# Fitting an antibody Fv to a charged helical surface

A surface crowded with both acids and bases poses an awkward chemical problem, because a side chain that pairs with one charge may land beside another that repels it. The target here, a helix-turn-helix transcriptional regulator from Priestia (possibly just one domain of it), offered such a surface, formed mostly by helices. Every structure and every effect on binding described below came from computation, with no experiment behind it.

Target sequence: MKEFKLRGKVVRMARILKSIKGRELADRTGISYRYLSKIELEERSVSVRNEFKLIREFRELGISEAELLALTLIVNYQKSEVQ

Starting Fv: VH: EVQLQQSGAELVKPGASVKLSCTASGFSFTFEYIHWVKQRPEQGLEWIGRIFPYDGDTKYDPKFQGKATITADTSSNTAYLQLSSLTSEDTAVYYCARSAPTAYWGQGTTLTVSS VL: DIVLTQSQKFMSTSVGDRVSVTCKASQNVNNFLAWYQQKPGQSPKALIYSASNRHSGVPDRFTGSGSGTDFTLTISNVQSEDLAEYFCQQYRGFPYTFGGGTKLEIK

A model of the two together, with the target as the first chain:
Amino acid sequence: MKEFKLRGKVVRMARILKSIKGRELADRTGISYRYLSKIELEERSVSVRNEFKLIREFRELGISEAELLALTLIVNYQKSEVQ
Amino acid sequence: EVQLQQSGAELVKPGASVKLSCTASGFSFTFEYIHWVKQRPEQGLEWIGRIFPYDGDTKYDPKFQGKATITADTSSNTAYLQLSSLTSEDTAVYYCARSAPTAYWGQGTTLTVSS
Amino acid sequence: DIVLTQSQKFMSTSVGDRVSVTCKASQNVNNFLAWYQQKPGQSPKALIYSASNRHSGVPDRFTGSGSGTDFTLTISNVQSEDLAEYFCQQYRGFPYTFGGGTKLEIK
Repeated sequence: MKEFKLRGKVVRMARILKSIKGRELADRTGISYRYLSKIELEERSVSVRNEFKLIREFRELGISEAELLALTLIVNYQKSEVQ
Repeated sequence: EVQLQQSGAELVKPGASVKLSCTASGFSFTFEYIHWVKQRPEQGLEWIGRIFPYDGDTKYDPKFQGKATITADTSSNTAYLQLSSLTSEDTAVYYCARSAPTAYWGQGTTLTVSS
Repeated sequence: DIVLTQSQKFMSTSVGDRVSVTCKASQNVNNFLAWYQQKPGQSPKALIYSASNRHSGVPDRFTGSGSGTDFTLTISNVQSEDLAEYFCQQYRGFPYTFGGGTKLEIK
């Protein structure tokens, strides 16, 4: 079981890495496009339910949990450097 | 070991309904997409739909809406495919599969609809 | 629906040969394309995901290539156990769709 919280920035990075439009990911997960956009901008947190759906959709699209963790570490490092 | 064990062959009459089952072991059924696929010799493989067992969310090929109903029971690690108003066009082998592209396929269930 | 066309319904080859099975999508599917092998009387077996990534346990002689609309499964050093039908499948757009299949015969 993973120990990290899925960041909205990671959702956006992973989606762009796979060349998936925001509307496509919204359709796949059943998350409204408006709400997904707010998640990606980190204006809303990712709920536990949506976290599971996003992780499994990314896995279906060929991005593993290990790759999501790697992206999370990169995002967290960049935030630490700005602080 | 990952397994998807499907229910046995069915011989049914037109107009009836049938419920096929797919029992998972060796993985976290609740958090994996489970797909159903129909196979006929002349029409090949057809994706029916999928379910996410955690929240019961489903997607269907529009061709199967009204014909097929996919459900899941997380307490028994079992997904179900219910087919209603059966006709000869429903005669096929039906597979369940864990998440494309990682696809682990069940052994298939043969459904024969005959008068 | 995204239509996948496998233009070669049947192919015949000999052990040791190199054969290519093609799959053309009616729309761009990025690299969201899988290849499956189905031997007579068996369920499908996954070979390739993400157009070119081999599933665990799949021999190196199976190679997937292509992106967008044009995809190829290449089988090098064909073996007698490769007698099967081969299907492509796209998973970019709903509904997911399969190619019509290519039956490979070994002389």

Numbering is sequential along each chain. Antibody residues carry the label VH or VL, and all other residues belong to the target. Each variant was built from the baseline, meaning the best design up to that point, and compared with it.

## The heavy chain along the Arg56 to Glu60 stretch

The first variant had tyrosine in place of VH Arg50. This CDR-H2 arginine formed salt bridges with Glu57 and Glu60 and hydrogen-bonded to the backbone of Arg28, close to that residue's own positive charge. The variant was predicted to bind less well than the baseline. The tyrosine only grazed Arg28, and VH Tyr33 lost its hold on Glu57. Giving up a cation beside the glutamates probably cost more than relieving the repulsion returned.

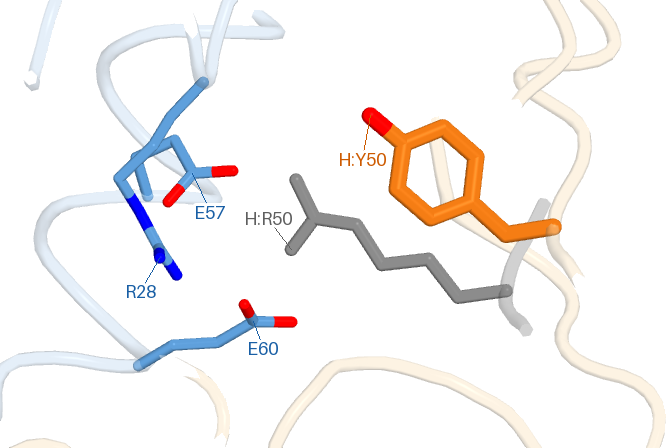
Tyrosine in place of VH Arg50 near target Arg28, Glu57 and Glu60, with the old side chain in gray, the new one in orange and target residues in blue. Here and below, any dashes link polar atoms that lie close in one sampled model; a bond that most other predictions lack is treated as absent in the text.

Next came aspartate in place of VH Ser99, which hydrogen-bonded to Glu60 from CDR-H3, together with asparagine in place of VL Tyr49, a framework residue with no steady target contact. Computed affinity improved, and this variant became the baseline. VH Asp99 formed a salt bridge with Arg59, while VL Asn49 stayed out of contact. The new ion pair was the likelier explanation, although this variant could not separate the two replacements.

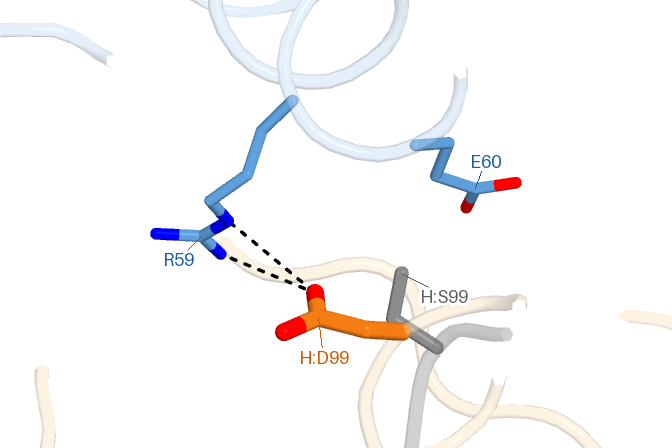
Aspartate in place of VH Ser99, with target Arg59 and Glu60.

Tryptophan was then tried in place of VH Phe31, a CDR-H1 residue that rested against the target's Phe52 and hydrogen-bonded through its backbone to Arg56. The prediction showed essentially no change in affinity, so the phenylalanine stayed. The indole kept those interactions and also reached Val48. This hydrophobic patch apparently had room for a larger ring without rewarding it.

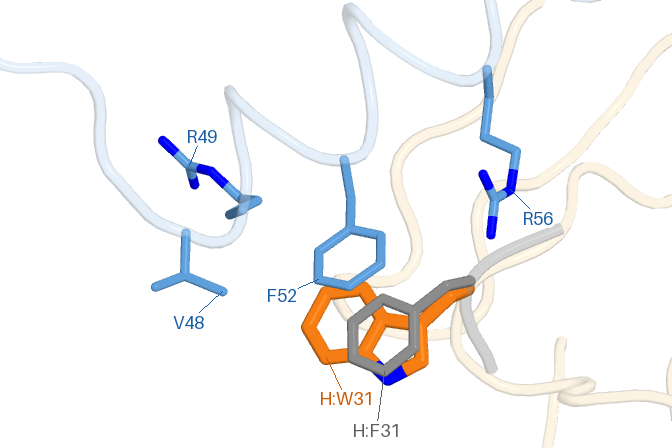
Tryptophan in place of VH Phe31, with target Val48, Arg49, Phe52 and Arg56.

Glycine in place of VH Ala100 removed the methyl group from a CDR-H3 residue lying against Glu60. The variant roughly tied with the baseline on predicted affinity and was not kept. The glycine made only glancing contact with Glu60, suggesting that the methyl had contributed little.

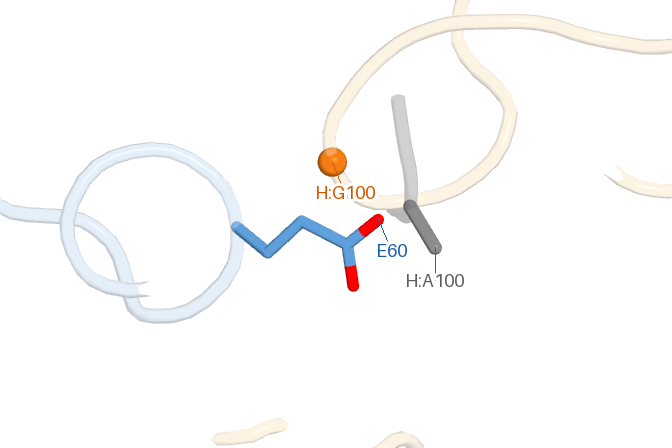
Glycine in place of VH Ala100, with target Glu60.

The following variant combined threonine in place of VH Glu32, which lay against Arg56 and formed salt bridges with it and Arg59, and tryptophan in place of VL Tyr96, which hydrogen-bonded to Arg28 and Glu60. It was modelled as a much weaker binder. The threonine still touched Arg56 but could not pair with its charge, and the tryptophan made no steady contact. VH Asp99 picked up a salt bridge to Arg56, evidently too little to compensate. Either replacement, or both, could have caused the drop.

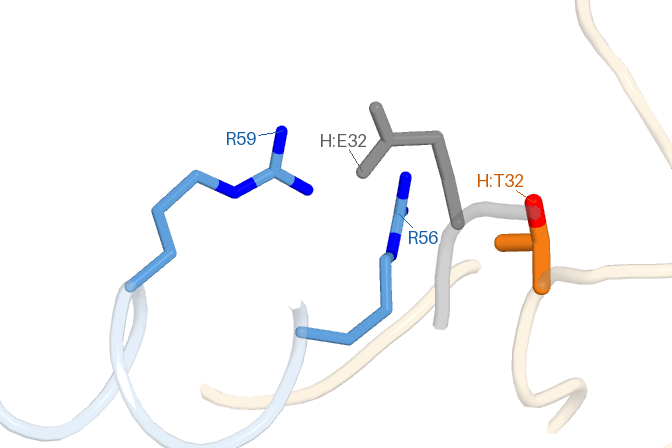
Threonine in place of VH Glu32, with target Arg56 and Arg59.

## The light chain around Arg28

In the light chain, glycine in place of VL Ser50, which skimmed Leu61 and Gly62 from CDR-L2, was paired with leucine in place of VL Phe94, which lay against Arg28 from CDR-L3. This Fv was expected to hold the target less tightly than the baseline. Neither new residue made steady contact, VH Lys59 came away from Arg28, and VL Asn30 lost its hydrogen bond to the Ser19 backbone. A flat aromatic ring may suit an arginine better than a branched aliphatic group does, though the glycine could have shared the blame.

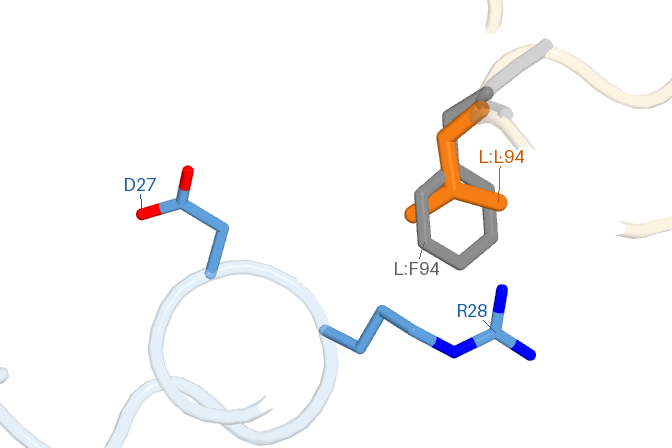
Leucine in place of VL Phe94, with target Asp27 and Arg28.

Glutamate in place of VL Phe94, made alone, set an acid where the ring had met Arg28. Predicted affinity declined steeply. The complex could not be modelled with confidence, so there were no reliable new contacts to read. An ion pair with Arg28 might have seemed plausible, but Asp27 was next door and the aromatic surface was gone. Both replacements at this position were consistent with a need for the ring.

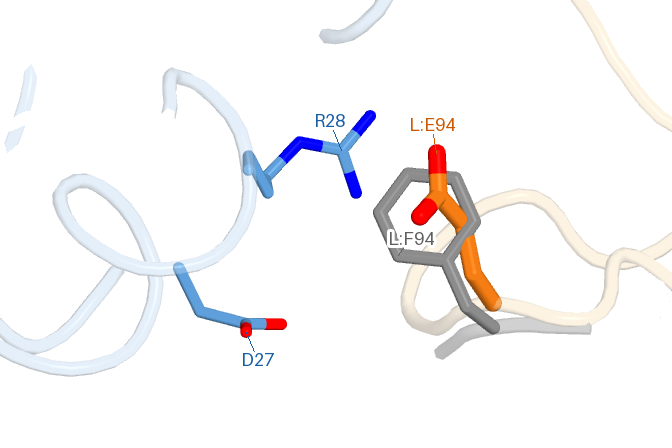
Glutamate in place of VL Phe94, laid onto the earlier design's pose, with target Asp27 and Arg28.

Another variant carried tyrosine in place of VL Arg92, whose side chain formed a salt bridge with Glu24 while its backbone hydrogen-bonded to Arg28. The calculation gave a large loss in affinity. The tyrosine kept the backbone bond, lay against Glu24 and even hydrogen-bonded to it. The contacts looked respectable, so the missing positive charge was the likely cause.

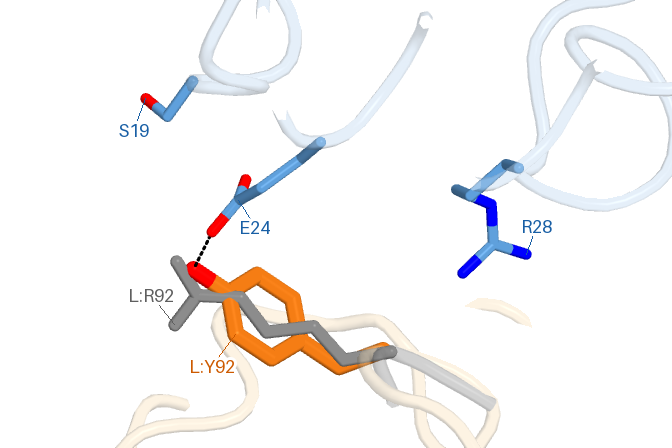
Tyrosine in place of VL Arg92, with target Ser19, Glu24 and Arg28.

Arginine in place of VL Ser50, at the fringe by Leu61 and Gly62, came with tryptophan in place of VL Tyr91, whose backbone hydrogen-bonded to Arg28. The variant lost to the baseline on predicted affinity. The arginine reached Gly62, and the tryptophan kept the backbone bond and added a hydrogen bond to the Glu60 backbone. However, hydrogen bonds from VH His35 to Glu60 and from VL Asn30 to Ser19 disappeared, as did the packing of VH Lys59 against Arg28. The bulkier side chains may have gained their contacts by disturbing others.

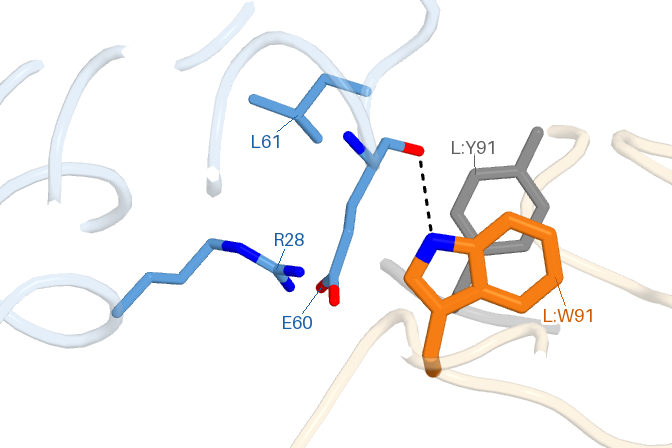
Tryptophan in place of VL Tyr91, with target Arg28, Glu60 and Leu61.

## The acidic patch and its light-chain flank

Glycine in place of VH Arg50, the partner of Glu57 and Glu60, was combined with glutamate in place of VH Ala100, which sat against Glu60. The result was predicted to be a far weaker binder, and no dependable arrangement of the complex emerged. Removing a cation and adding an anion beside the same acidic patch would plausibly make it repulsive, but the share of each replacement was unknown.

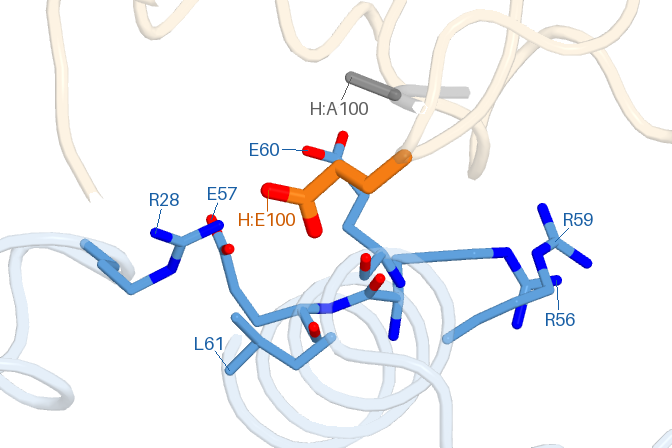
Glutamate in place of VH Ala100, laid onto the earlier design's pose, with target Arg28, Arg56, Glu57, Arg59, Glu60 and Leu61.

Proline in place of the same charge-paired VH Arg50 was then joined by leucine in place of VL Phe32, whose CDR-L1 ring covered Lys18, Ile20 and Leu61. In the model, this Fv bound less well than the baseline. The proline made no steady contact, the leucine retained only Leu61, and VH Tyr33 and VH His35 lost their hydrogen bonds to Glu57 and Glu60, respectively. The missing cation and the reduced nonpolar cover could both have mattered.

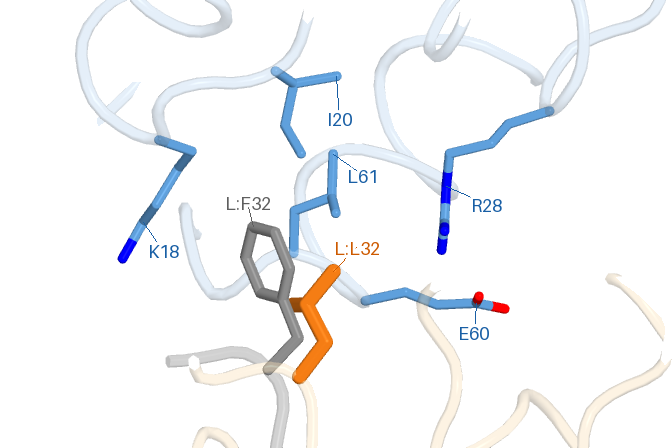
Leucine in place of VL Phe32, with target Lys18, Ile20, Arg28, Glu60 and Leu61.

Tyrosine in place of VH Asp99 and asparagine in place of VL Arg92 altered the residues paired with Arg59 and Glu24, respectively. Computed affinity fell relative to the baseline. The tyrosine only brushed Glu60, and the asparagine kept just the backbone bond to Arg28. Some new aromatic packing appeared elsewhere, but it apparently could not make up for the lost salt bridges.

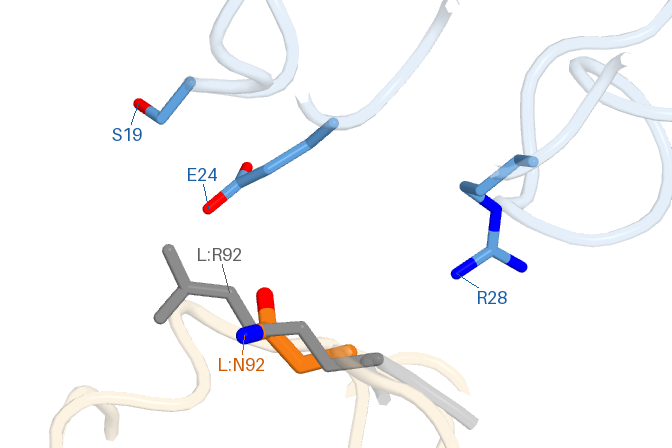
Asparagine in place of VL Arg92, with target Ser19, Glu24 and Arg28.

## The heavy-chain loops from Lys53 to Asp27

A further variant had leucine in place of VH Phe29, which made no steady target contact, and glutamate in place of VH Asp57, which formed a salt bridge with Lys53. It showed a predicted gain in affinity and became the baseline. The glutamate kept the salt bridge and the leucine remained out of contact, while VH Phe31 now reached Val48 and VH Asp99 settled against Glu60 despite their like charges. A longer acid or a small shift in CDR-H1 may have improved the fit, but the contacts did not clearly explain the gain.

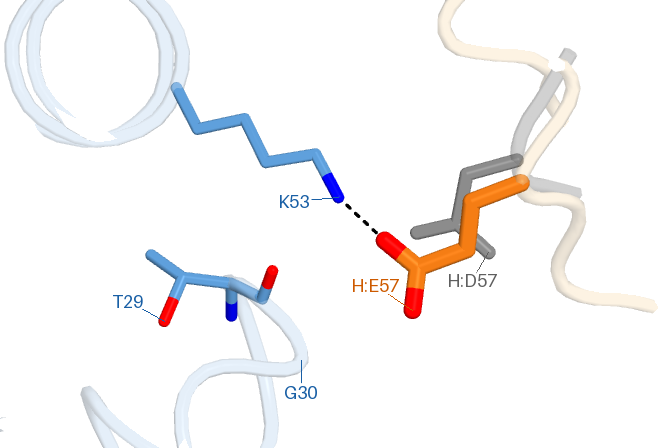
Glutamate in place of VH Asp57, with target Thr29, Gly30 and Lys53.

Tyrosine was next put in place of both VH Lys59, which hydrogen-bonded to the Asp27 backbone and lay along Arg28, and VL Ser50, which lightly touched Lys18, Leu61 and Gly62. The baseline beat this variant on predicted affinity. VL Tyr50 leaned on Lys18, but VH Tyr59 made no steady contact. Losing the lysine near Asp27 was a plausible cause, although VL Ser50 was never replaced alone and its part remained uncertain.

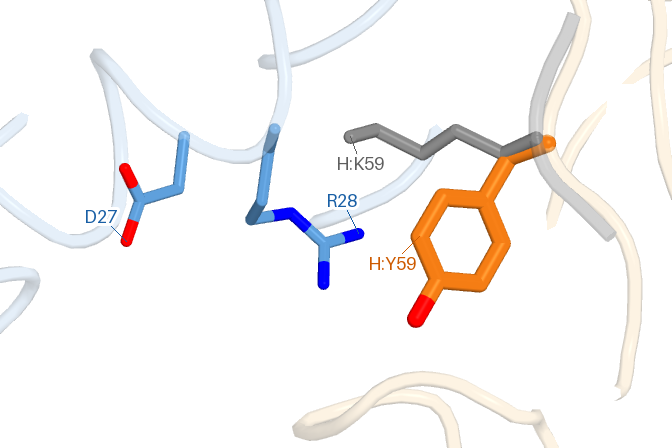
Tyrosine in place of VH Lys59, with target Asp27 and Arg28.

Glycine in place of VH Asp99 removed a side chain that paired with Arg59 but also pressed against the like-charged Glu60. This variant was computed to be the weaker binder. The glycine scarcely met Glu60 and offered Arg59 nothing. As a lone replacement, it supported the view that the aspartate's salt bridge outweighed the neighboring repulsion.

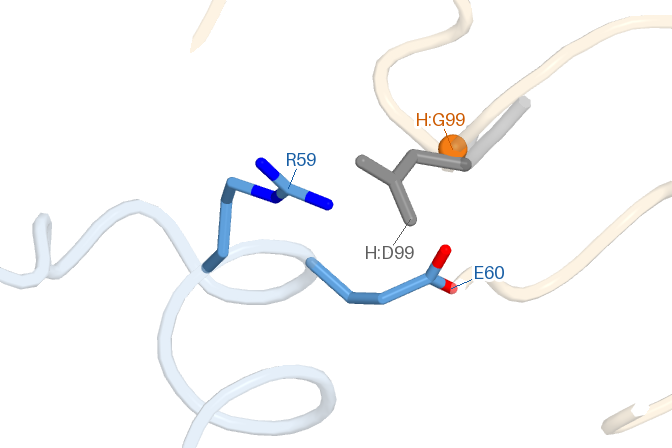
Glycine in place of VH Asp99, with target Arg59 and Glu60.

Lysine in place of VH Arg50 changed the group that bridged Glu57 and Glu60 and bonded to the Arg28 backbone, near that residue's positive charge. The Fv was predicted to bind better than the baseline, and the replacement was kept. The lysine preserved the backbone bond and the Glu57 salt bridge, gave up the one to Glu60, and no longer crowded the charge of Arg28. Several hydrogen bonds elsewhere were lost, while VH Tyr33, VL Phe94 and VL Tyr96 gained packing against Lys53, Asp27 and Glu60, respectively. Since every variant with an uncharged residue here had fared worse, the position seemed to need a cation, with the more compact ammonium group fitting better beside Arg28.

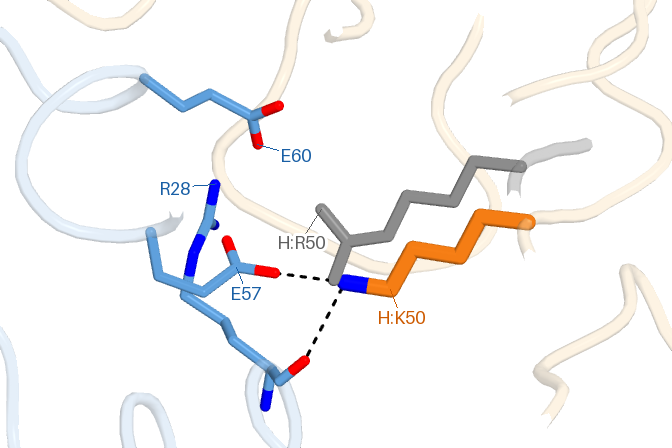
Lysine in place of VH Arg50, with target Arg28, Glu57 and Glu60.

## What the surface asks of a binder

That variant was the best overall, carrying VH Leu29, VH Lys50, VH Glu57, VH Asp99 and VL Asn49. Its interface was modelled with confidence, and its predicted binding was far better than that of the starting Fv.

Final Fv: VH: EVQLQQSGAELVKPGASVKLSCTASGFSLTFEYIHWVKQRPEQGLEWIGKIFPYDGETKYDPKFQGKATITADTSSNTAYLQLSSLTSEDTAVYYCARDAPTAYWGQGTTLTVSS VL: DIVLTQSQKFMSTSVGDRVSVTCKASQNVNNFLAWYQQKPGQSPKALINSASNRHSGVPDRFTGSGSGTDFTLTISNVQSEDLAEYFCQQYRGFPYTFGGGTKLEIK

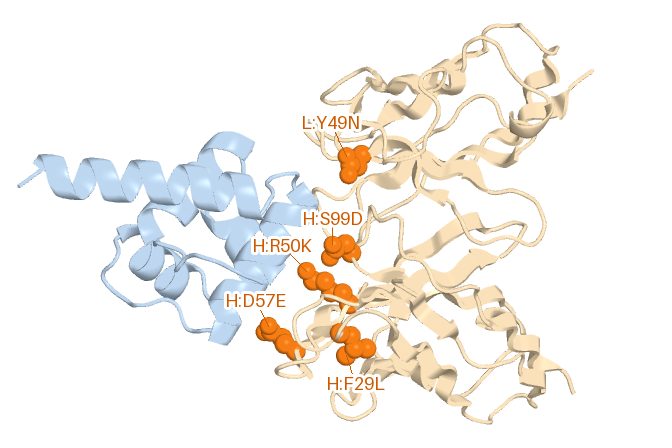
The whole final complex, with the target in pale blue, the binder in pale orange and the side chains that differ from the start as orange spheres.

The predictions favored charges matched position by position. On the target's acidic side, that meant a cation at VH 50 for Glu57, preferably lysine, and arginine at VL 92 for Glu24. On the basic side, it meant aspartate at VH 99 for Arg59. The best design also had VH Lys59 by Asp27, VH Glu32 by Arg56 and Arg59, and VH Asp55 and VH Glu57 by Lys53, although none of these was tested alone.

Around those ion pairs, the models favored keeping aromatic rings, most clearly VL Phe94 against Arg28. The evidence for VL Tyr96 between Arg28 and Glu60, and for VL Phe32 over Lys18, Ile20 and Leu61, came only from paired replacements. Either phenylalanine or tryptophan served at VH 31, and either alanine or glycine at VH 100. The predictions argued against trading a paired charge for a neutral side chain, putting an acid at VL 94 or probably VH 100, and adding bulk for new contacts at the expense of existing ones.